# Reshaping a nanobody against a RelE/StbE toxin

Our target is a bacterial type II toxin-antitoxin mRNA interferase of the RelE/StbE family: MVWTINYSDRALKSLRKMDKQNARRIVDFMDLRIAVAADPRQSGKPLKGELGEFWRYRVGDYRILCEIRDDELVILAATIGHRREVYD

Our starting nanobody is: EVQLVESGGGVVQPGGSLRLSCAASGFTFSSYNMHWVRQAPGKGPEWVSSIRDDGSTKLYADSVKGRFTISRDNSKNTLYLQMNSLRPEDTALYYCARTKPFDIDFVLRNIVVDYSSQGTLVTVSS

Backbone model:
Amino acid sequence: MVWTINYSDRALKSLRKMDKQNARRIVDFMDLRIAVAADPRQSGKPLKGELGEFWRYRVGDYRILCEIRDDELVILAATIGHRREVYD
Amino acid sequence: EVQLVESGGGVVQPGGSLRLSCAASGFTFSSYNMHWVRQAPGKGPEWVSSIRDDGSTKLYADSVKGRFTISRDNSKNTLYLQMNSLRPEDTALYYCARTKPFDIDFVLRNIVVDYSSQGTLVTVSS
């Protein structure tokens, strides 16, 4: 029902370096939309290949790459970056 | 003791309106994000809407956007959901839930406390 949202050290560094408005939008998306999703995979897209354990969400021009750990009910935001840095 | 008590459900005809309330006690309401979730008979839970602890950010599921409005009154420890233009597919048990906002500047990550109770039934039928 409710997922615990964790942020990696890399993701936290990204949030602290970007402008506060975009950081707030990303945290609000994770807290208000993803943490309470019955199925967090109903939005976003899987990453290509054998590493299909990663899931990507979009917030504005930013992408949030996540590990979804069903057995712990944890979603780890592993990487957060601007569309051209993460997507490419 | 944390309590969330929903009210305002009932039976309405299609096109009608209802206002749901969620009265909170036993915790600092203004420090928590609040959410509405619904569960239709025989289906899994469906997220409906969320509101930030200070009320500044509101999100809605596509299925209810433009028809439902989430709000909160932190002085009354109460969360609301105004439901307009109701449709038969809105029939469900509606319940509220809380989560702790993530604080970028604070070390206490992973602490997400969720609690909800019975819910209030909304039936939309002729």
């Amino acid at each position: 029902m409710v997922w615990t949202i964790n942020y990696s050290d890399r993701a936290l560094k990204s949030l602290r370096k970007m402008d506060k408005q975009n950081a707030r939008r990303i945290v609000d998306f994770m807290d208000l939309r993803i943490a309470v999703a019955a199925d967090p995979r109903q939005s976003g897209k899987p990453l290509k290949g054998e590493l299909g354990e990663f899931w990507r969400y979009r917030v504005g021009d930013y992408r949030i790459l996540c590990e979804i750990r069903d057995d712990e009910l944890v979603i780890l935001a592993a990487t957060i970056g601007h569309r051209r840095e993460v997507y490419d | 003791e944390v309590q969330l008590v929903e009210s305002g459900g009932g039976v309405v005809q299609p096109g009608g309106s209802l206002r749901l309330s969620c009265a909170a006690s036993g915790f600092t309401f203004s420090s928590y994000n609040m959410h509405w979730v619904r569960q239709a008979p025989g289906k899994g839970p469906e997220w409906v809407s969320s509101i930030r602890d200070d009320g500044s950010t509101k999100l809605y599921a596509d299925s209810v956007k433009g028809r439902f409005t989430i709000s909160r009154d932190n002085s009354k420890n109460t969360l609301y959901l105004q439901m307009n233009s109701l449709r038969p597919e809105d029939t469900a048990l509606y319940y509220c839930a809380r989560t702790k906002p993530f604080d970028i500047d604070f070390v206490l990550r992973n602490i997400v406390v969720d609690y909800s109770s019975q819910g209030t039934l909304v039936t939309v039928s002729s």

The site combines a helical surface, including target Leu12, Val27, Asp28, Leu32 and Val36, with a strand carrying target Ile5 and Tyr7. Numbering is sequential along each chain, and residues belong to the nanobody unless assigned to the target. Nothing here is measured: structures and binding effects alike are computed.

## Mutant 1

Arg52Tyr/Phe102Tyr is predicted to bind far more weakly than the start, our running best. Arg52 forms a salt bridge with target Asp28, while Phe102 rests against target Tyr7, Leu12 and Val27. The mutant has no reliable pose, so we can only suspect the lost charge or the added hydroxyl.

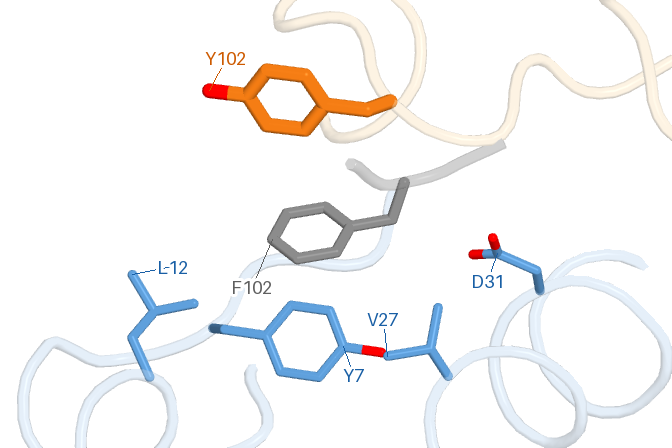
Phe102Tyr overlaid on the earlier pose, with the old side chain gray, the new one orange, and target Tyr7, Leu12, Val27 and Asp31 blue. These views use one predicted model apiece and draw its polar contacts as dashes; the description keeps to bonds found in a majority of the models.

## Mutant 2

With His35Asn/Asp54Tyr/Phe102Glu, predicted affinity falls sharply. His35 lies against target Leu32 and Val36, whereas Asp54 only grazes target Arg24. No trustworthy complex emerges, but glutamate at 102 would bring a charge into a hydrophobic patch near target Asp31, a plausible penalty.

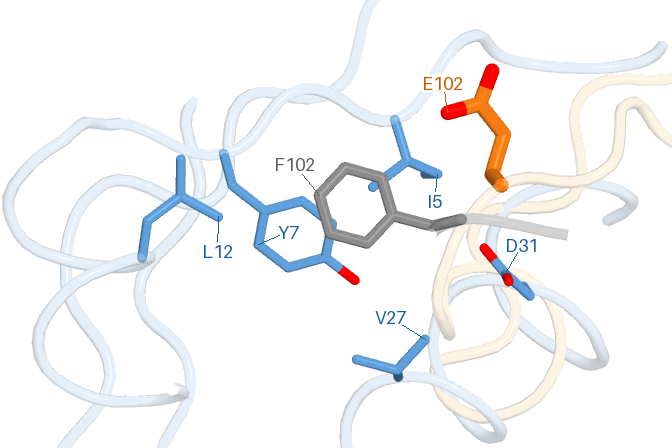
Phe102Glu on the earlier pose, among target Ile5, Tyr7, Leu12, Val27 and Asp31.

## Mutant 3

Asn33Gln/Arg52Tyr/Arg109Gln is computed to be strongly unfavorable. It lengthens a side chain touching target Leu32 and removes the arginines that pair with target Asp28 and Asp9. With the new pose uncertain, we cannot separate these effects.

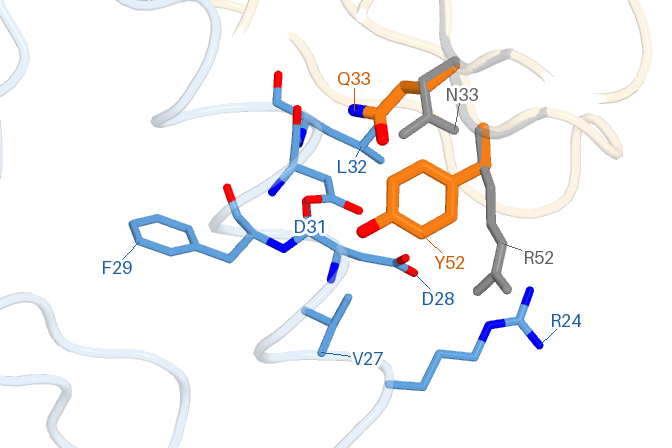
Arg52Tyr and Asn33Gln on the earlier pose, near target Arg24, Asp28 and Leu32.

## Mutant 4

Ser50Tyr/Arg109Met/Asn110Leu greatly decreases predicted affinity. Little Ser50 hydrogen-bonds to the backbone of target Leu32, where tyrosine may not fit. Methionine cannot keep the salt bridge to target Asp9, and Asn110 only brushes the target's strand. The new arrangement is unresolved.

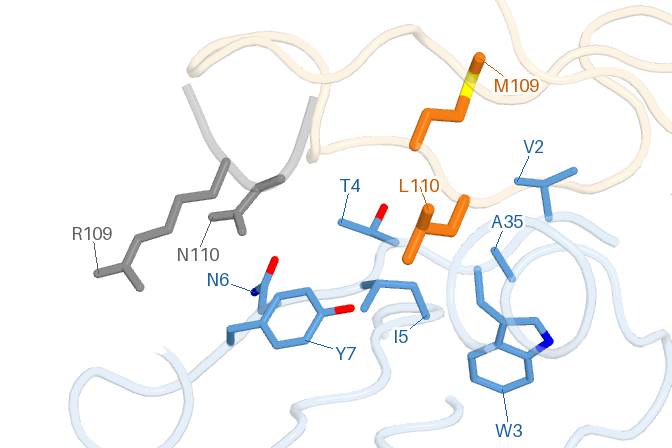
Asn110Leu and Arg109Met on the earlier pose, beside target Thr4, Ile5, Asn6 and Tyr7.

## Mutant 5

For Asp54Asn/Phe102His/Arg109Leu, predicted binding is much weaker, with no dependable pose. Histidine keeps a ring at 102, but a smaller, more polar one that may cover target Leu12 and Val27 poorly. The charges removed at 54 and 109 could also matter.

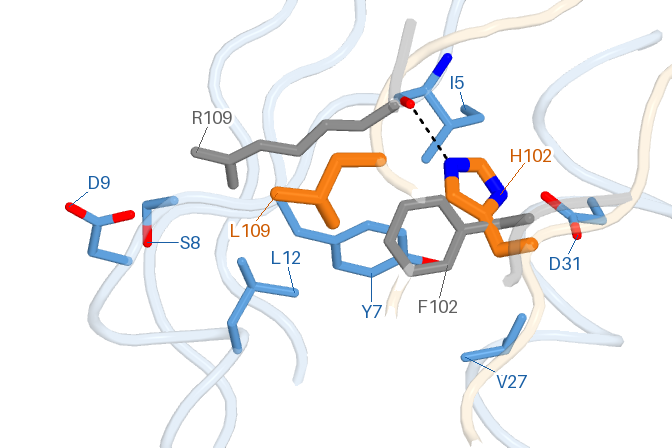
Phe102His and Arg109Leu with target Tyr7, Asp9, Leu12 and Val27.

## Mutant 6

Ile104Gln/Arg109Ile/Asp114Leu is predicted to bind more weakly. The original residues meet target Val27, Asp9 and Val2, respectively. Polar glutamine may suit the hydrophobic contact at 104 less well, though the mutant cannot be placed with confidence.

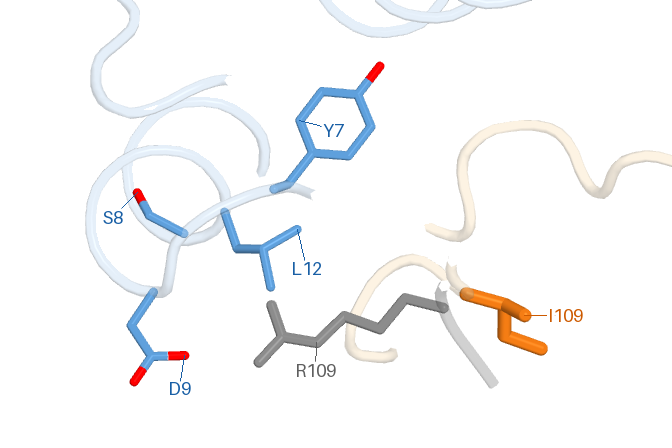
Arg109Ile beside target Tyr7, Ser8, Asp9 and Leu12.

## Mutant 7

With Asn33Leu/Pro101Ile, predicted affinity drops steeply. Asn33 sits against target Leu32, and Pro101 hardly reaches target Asp31. Lacking a credible pose, we might suspect a poor fit for leucine or the loss of proline's restraint on the loop.

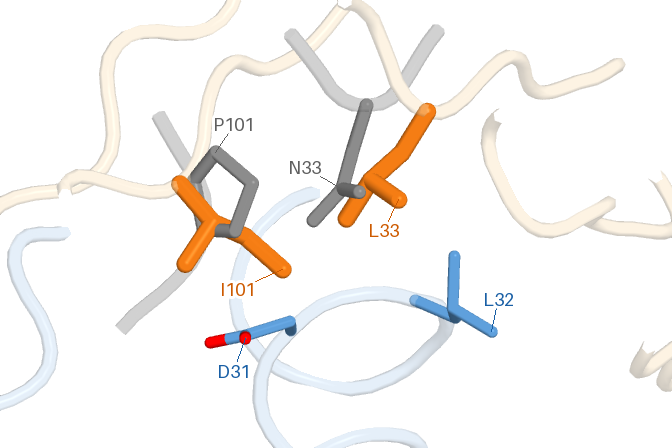
Asn33Leu and Pro101Ile near target Asp31 and Leu32.

## Mutant 8

Asn33Leu/Val112Gln is computed to be highly unfavorable, and its pose is uncertain. Val112 only skims target Thr4. Both mutants containing Leu33 fare badly, suggesting that extra hydrophobicity beside target Leu32 is not enough, although neither isolates that substitution.

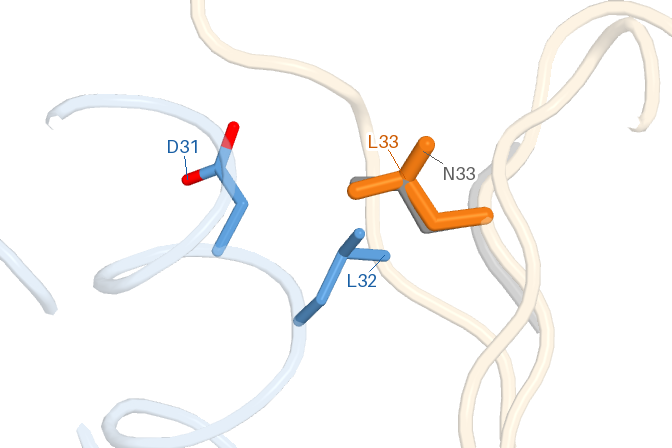
Asn33Leu beside target Asp31 and Leu32.

## Mutant 9

Thr99His/Asn110Met brings a large fall in predicted affinity. Thr99 contacts target Val2, while Asn110 lightly touches target Thr4, Ile5 and Asn6. Both replacements are bulkier and might crowd this edge, but no reliable structure shows it.

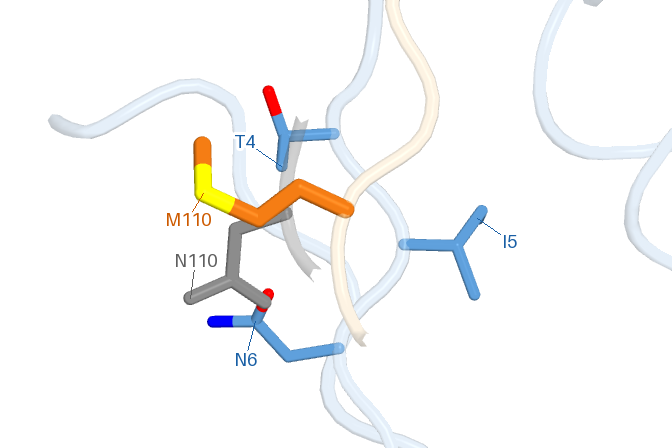
Asn110Met alongside target Thr4, Ile5 and Asn6.

## Mutant 10

Phe102Ile/Asn110Asp/Val112Ala is predicted to bind much more weakly, without a settled pose. Positions 110 and 112 make only marginal contacts with the target's strand. Isoleucine keeps 102 hydrophobic, so perhaps the patch around target Tyr7 also needs a flat aromatic ring.

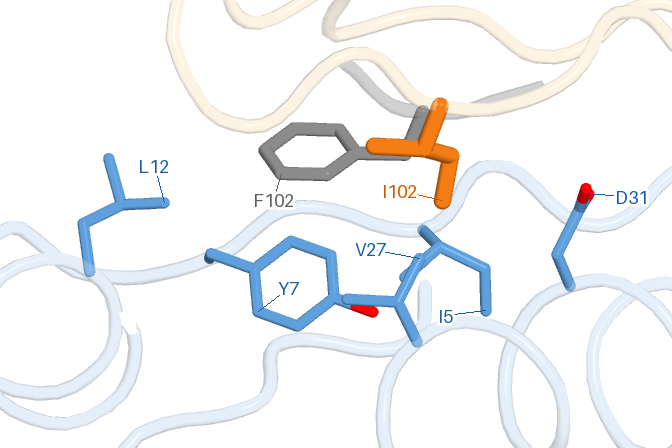
Phe102Ile among target Ile5, Tyr7, Leu12, Val27 and Asp31.

## Mutant 11

With Leu59Ile/Thr99Lys/Phe102Tyr, predicted affinity decreases greatly. These substitutions alter the branching against target Leu32, put a charge near target Val2, and add a hydroxyl to the ring at 102. Any could contribute, and no convincing pose tells us which. The start remains the running best.

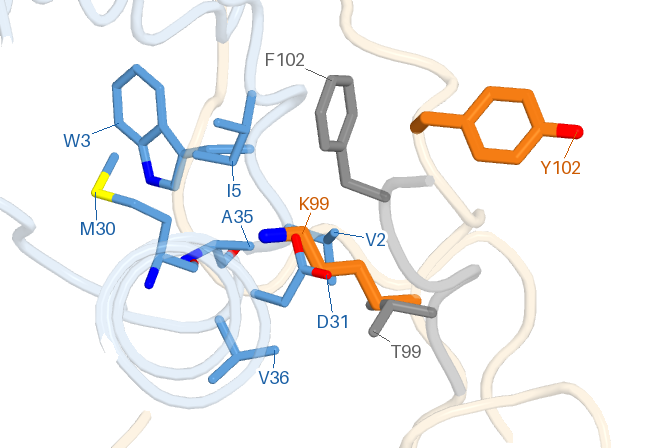
Phe102Tyr and Thr99Lys on the earlier pose, with target Val2, Ile5, Asp31 and Val36.

## Mutant 12

Ile104Leu/Phe106Asn/Arg109Thr is predicted to bind far more tightly. Where Ile104 touched target Val27, Leu104 lies against target Leu15 and Arg16, with a backbone hydrogen bond to the latter. Val107 now reaches target Leu12. Position 106 has no lasting contact before or after, and Thr109 gives up the salt bridge to target Asp9, so that bridge is dispensable here.

The loop may sit better on the helix, though no single substitution can take credit. All three carry forward in the new running best.

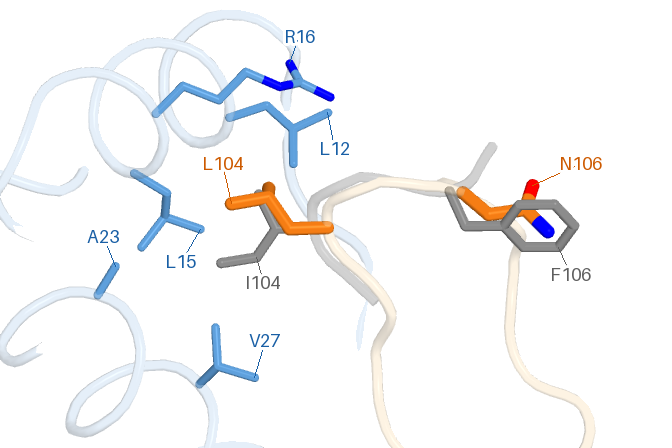
Ile104Leu and Phe106Asn with target Leu12, Leu15, Arg16 and Val27.

## Mutant 13

Val107Asp/Asp114Glu lowers predicted affinity relative to that running best. Val107's contact with target Leu12 disappears, as does Asp114's faint touch on target Val2, and neither replacement finds a steady partner. Either change could be responsible.

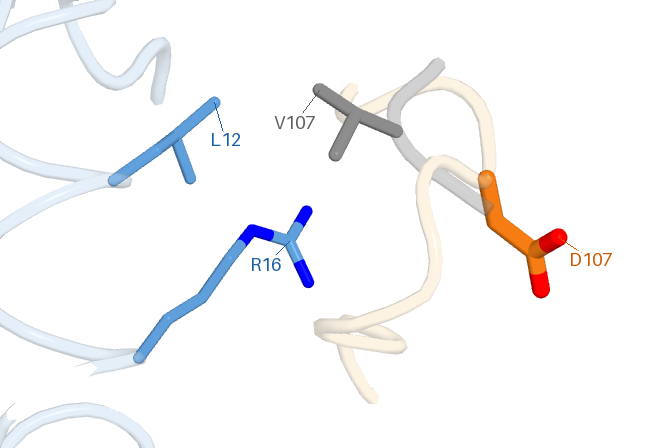
Val107Asp near target Leu12 and Arg16.

## Mutant 14

Arg52Ile/Pro101Lys is computed to be very unfavorable and yields no reliable pose. Isoleucine removes a positive charge near target Arg24, but also the salt bridge to target Asp28. That bridge may outweigh the repulsion, although replacing Pro101 could also disturb the loop.

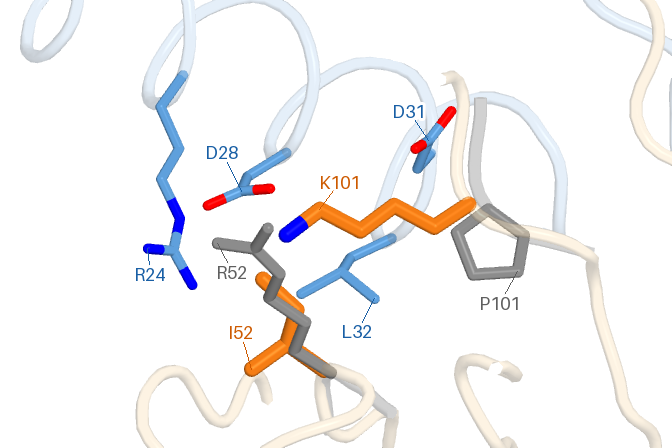
Arg52Ile and Pro101Lys with target Arg24, Asp28, Asp31 and Leu32.

## Mutant 15

For Ser50Lys/Val107Ala/Thr109Asp, predicted affinity falls a long way. Lysine, like tyrosine earlier, may be too large for Ser50's place against target Leu32. Alanine shortens the side chain touching target Leu12, and aspartate adds charge at a position without steady contact. The resulting pose is unclear.

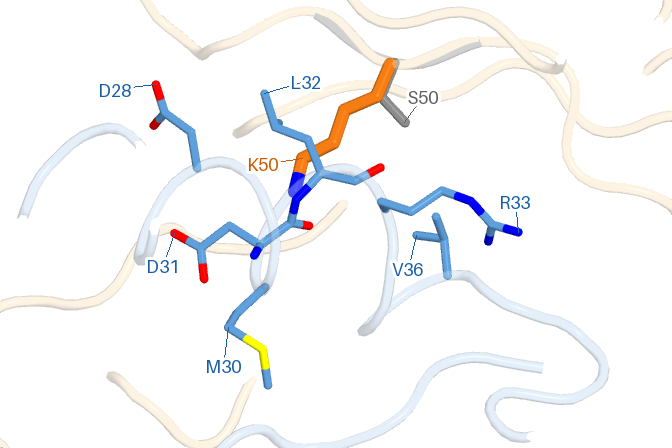
Ser50Lys on the earlier pose, near target Asp28, Leu32, Arg33 and Val36.

## Mutant 16

Phe102Tyr/Asn110Tyr is predicted to bind far more weakly. Tyr102 keeps phenylalanine's contacts, while position 110 loses its light touch on target Thr4. Leu59 gains target Arg33, but Leu104 no longer nestles against target Arg16, and Val107 leaves target Leu12. The cost may therefore lie in a shifted loop.

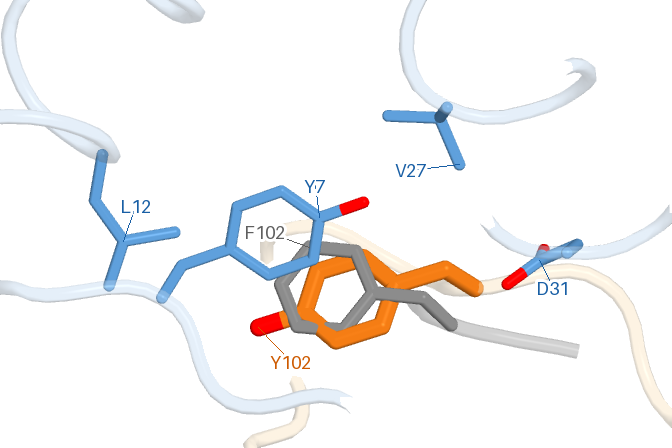
Phe102Tyr among target Tyr7, Leu12, Val27 and Asp31.

## Mutant 17

With Val107Asp/Leu108Ile, predicted affinity rises sharply, and both substitutions are kept. Asp107 gives up target Leu12, and position 108 has no steady contact either way. However, Leu104 and Thr109 now meet target Leu12, and Phe102 reaches target Leu15, although Leu104's backbone hydrogen bond is lost.

The gain seems indirect, perhaps through repacking of the loop. Val107Asp also appears in the unfavorable mutant 13, so its companion substitution apparently matters.

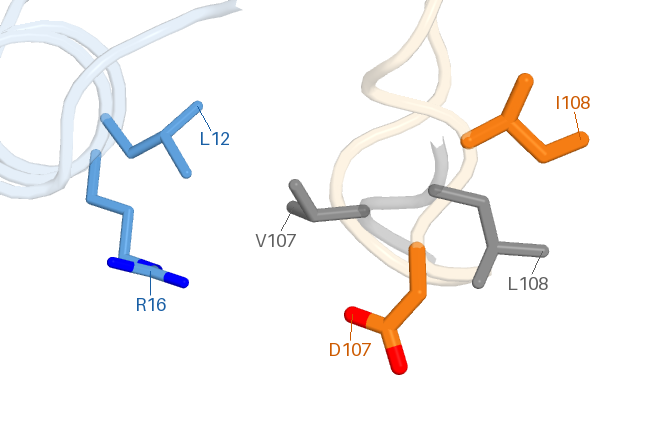
Val107Asp and Leu108Ile with target Leu12 and Arg16.

## What this target wants

The best design carries Ile104Leu/Phe106Asn/Val107Asp/Leu108Ile/Arg109Thr and is predicted to bind far more tightly than the start: EVQLVESGGGVVQPGGSLRLSCAASGFTFSSYNMHWVRQAPGKGPEWVSSIRDDGSTKLYADSVKGRFTISRDNSKNTLYLQMNSLRPEDTALYYCARTKPFDLDNDITNIVVDYSSQGTLVTVSS

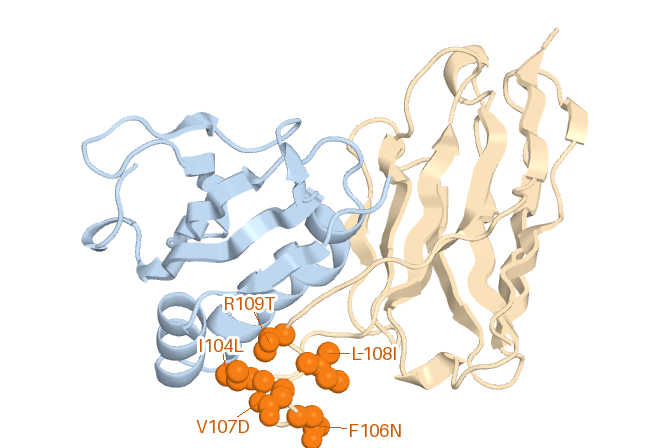
The final complex, with the target pale blue, the nanobody pale orange, and side chains changed from the start as orange spheres.

Every mutant combines substitutions, so preferences at single positions are inferences. The predictions favor phenylalanine at 102, covering target Tyr7, Leu12, Leu15 and Val27, with a backbone hydrogen bond to target Asp31. Leucine at 104 and threonine at 109 extend the packing around target Leu12. Further along, Ile111 pairs backbone to backbone with target Ile5, while Val113 and Tyr115 cover target Val36 and Val2.

They also favor keeping Asn33, His35, Trp47, a small Ser50 and Leu59 around target Leu32, Arg33 and Val36. The polar contacts come from a positive Arg52 and hydrogen-bonding Thr57 at target Asp28, and from Ser56 at target Arg24. The predictions argue against bulk at 50 or 99, replacing Asn33, losing the charge at 52, and exchanging Phe102, even for tyrosine.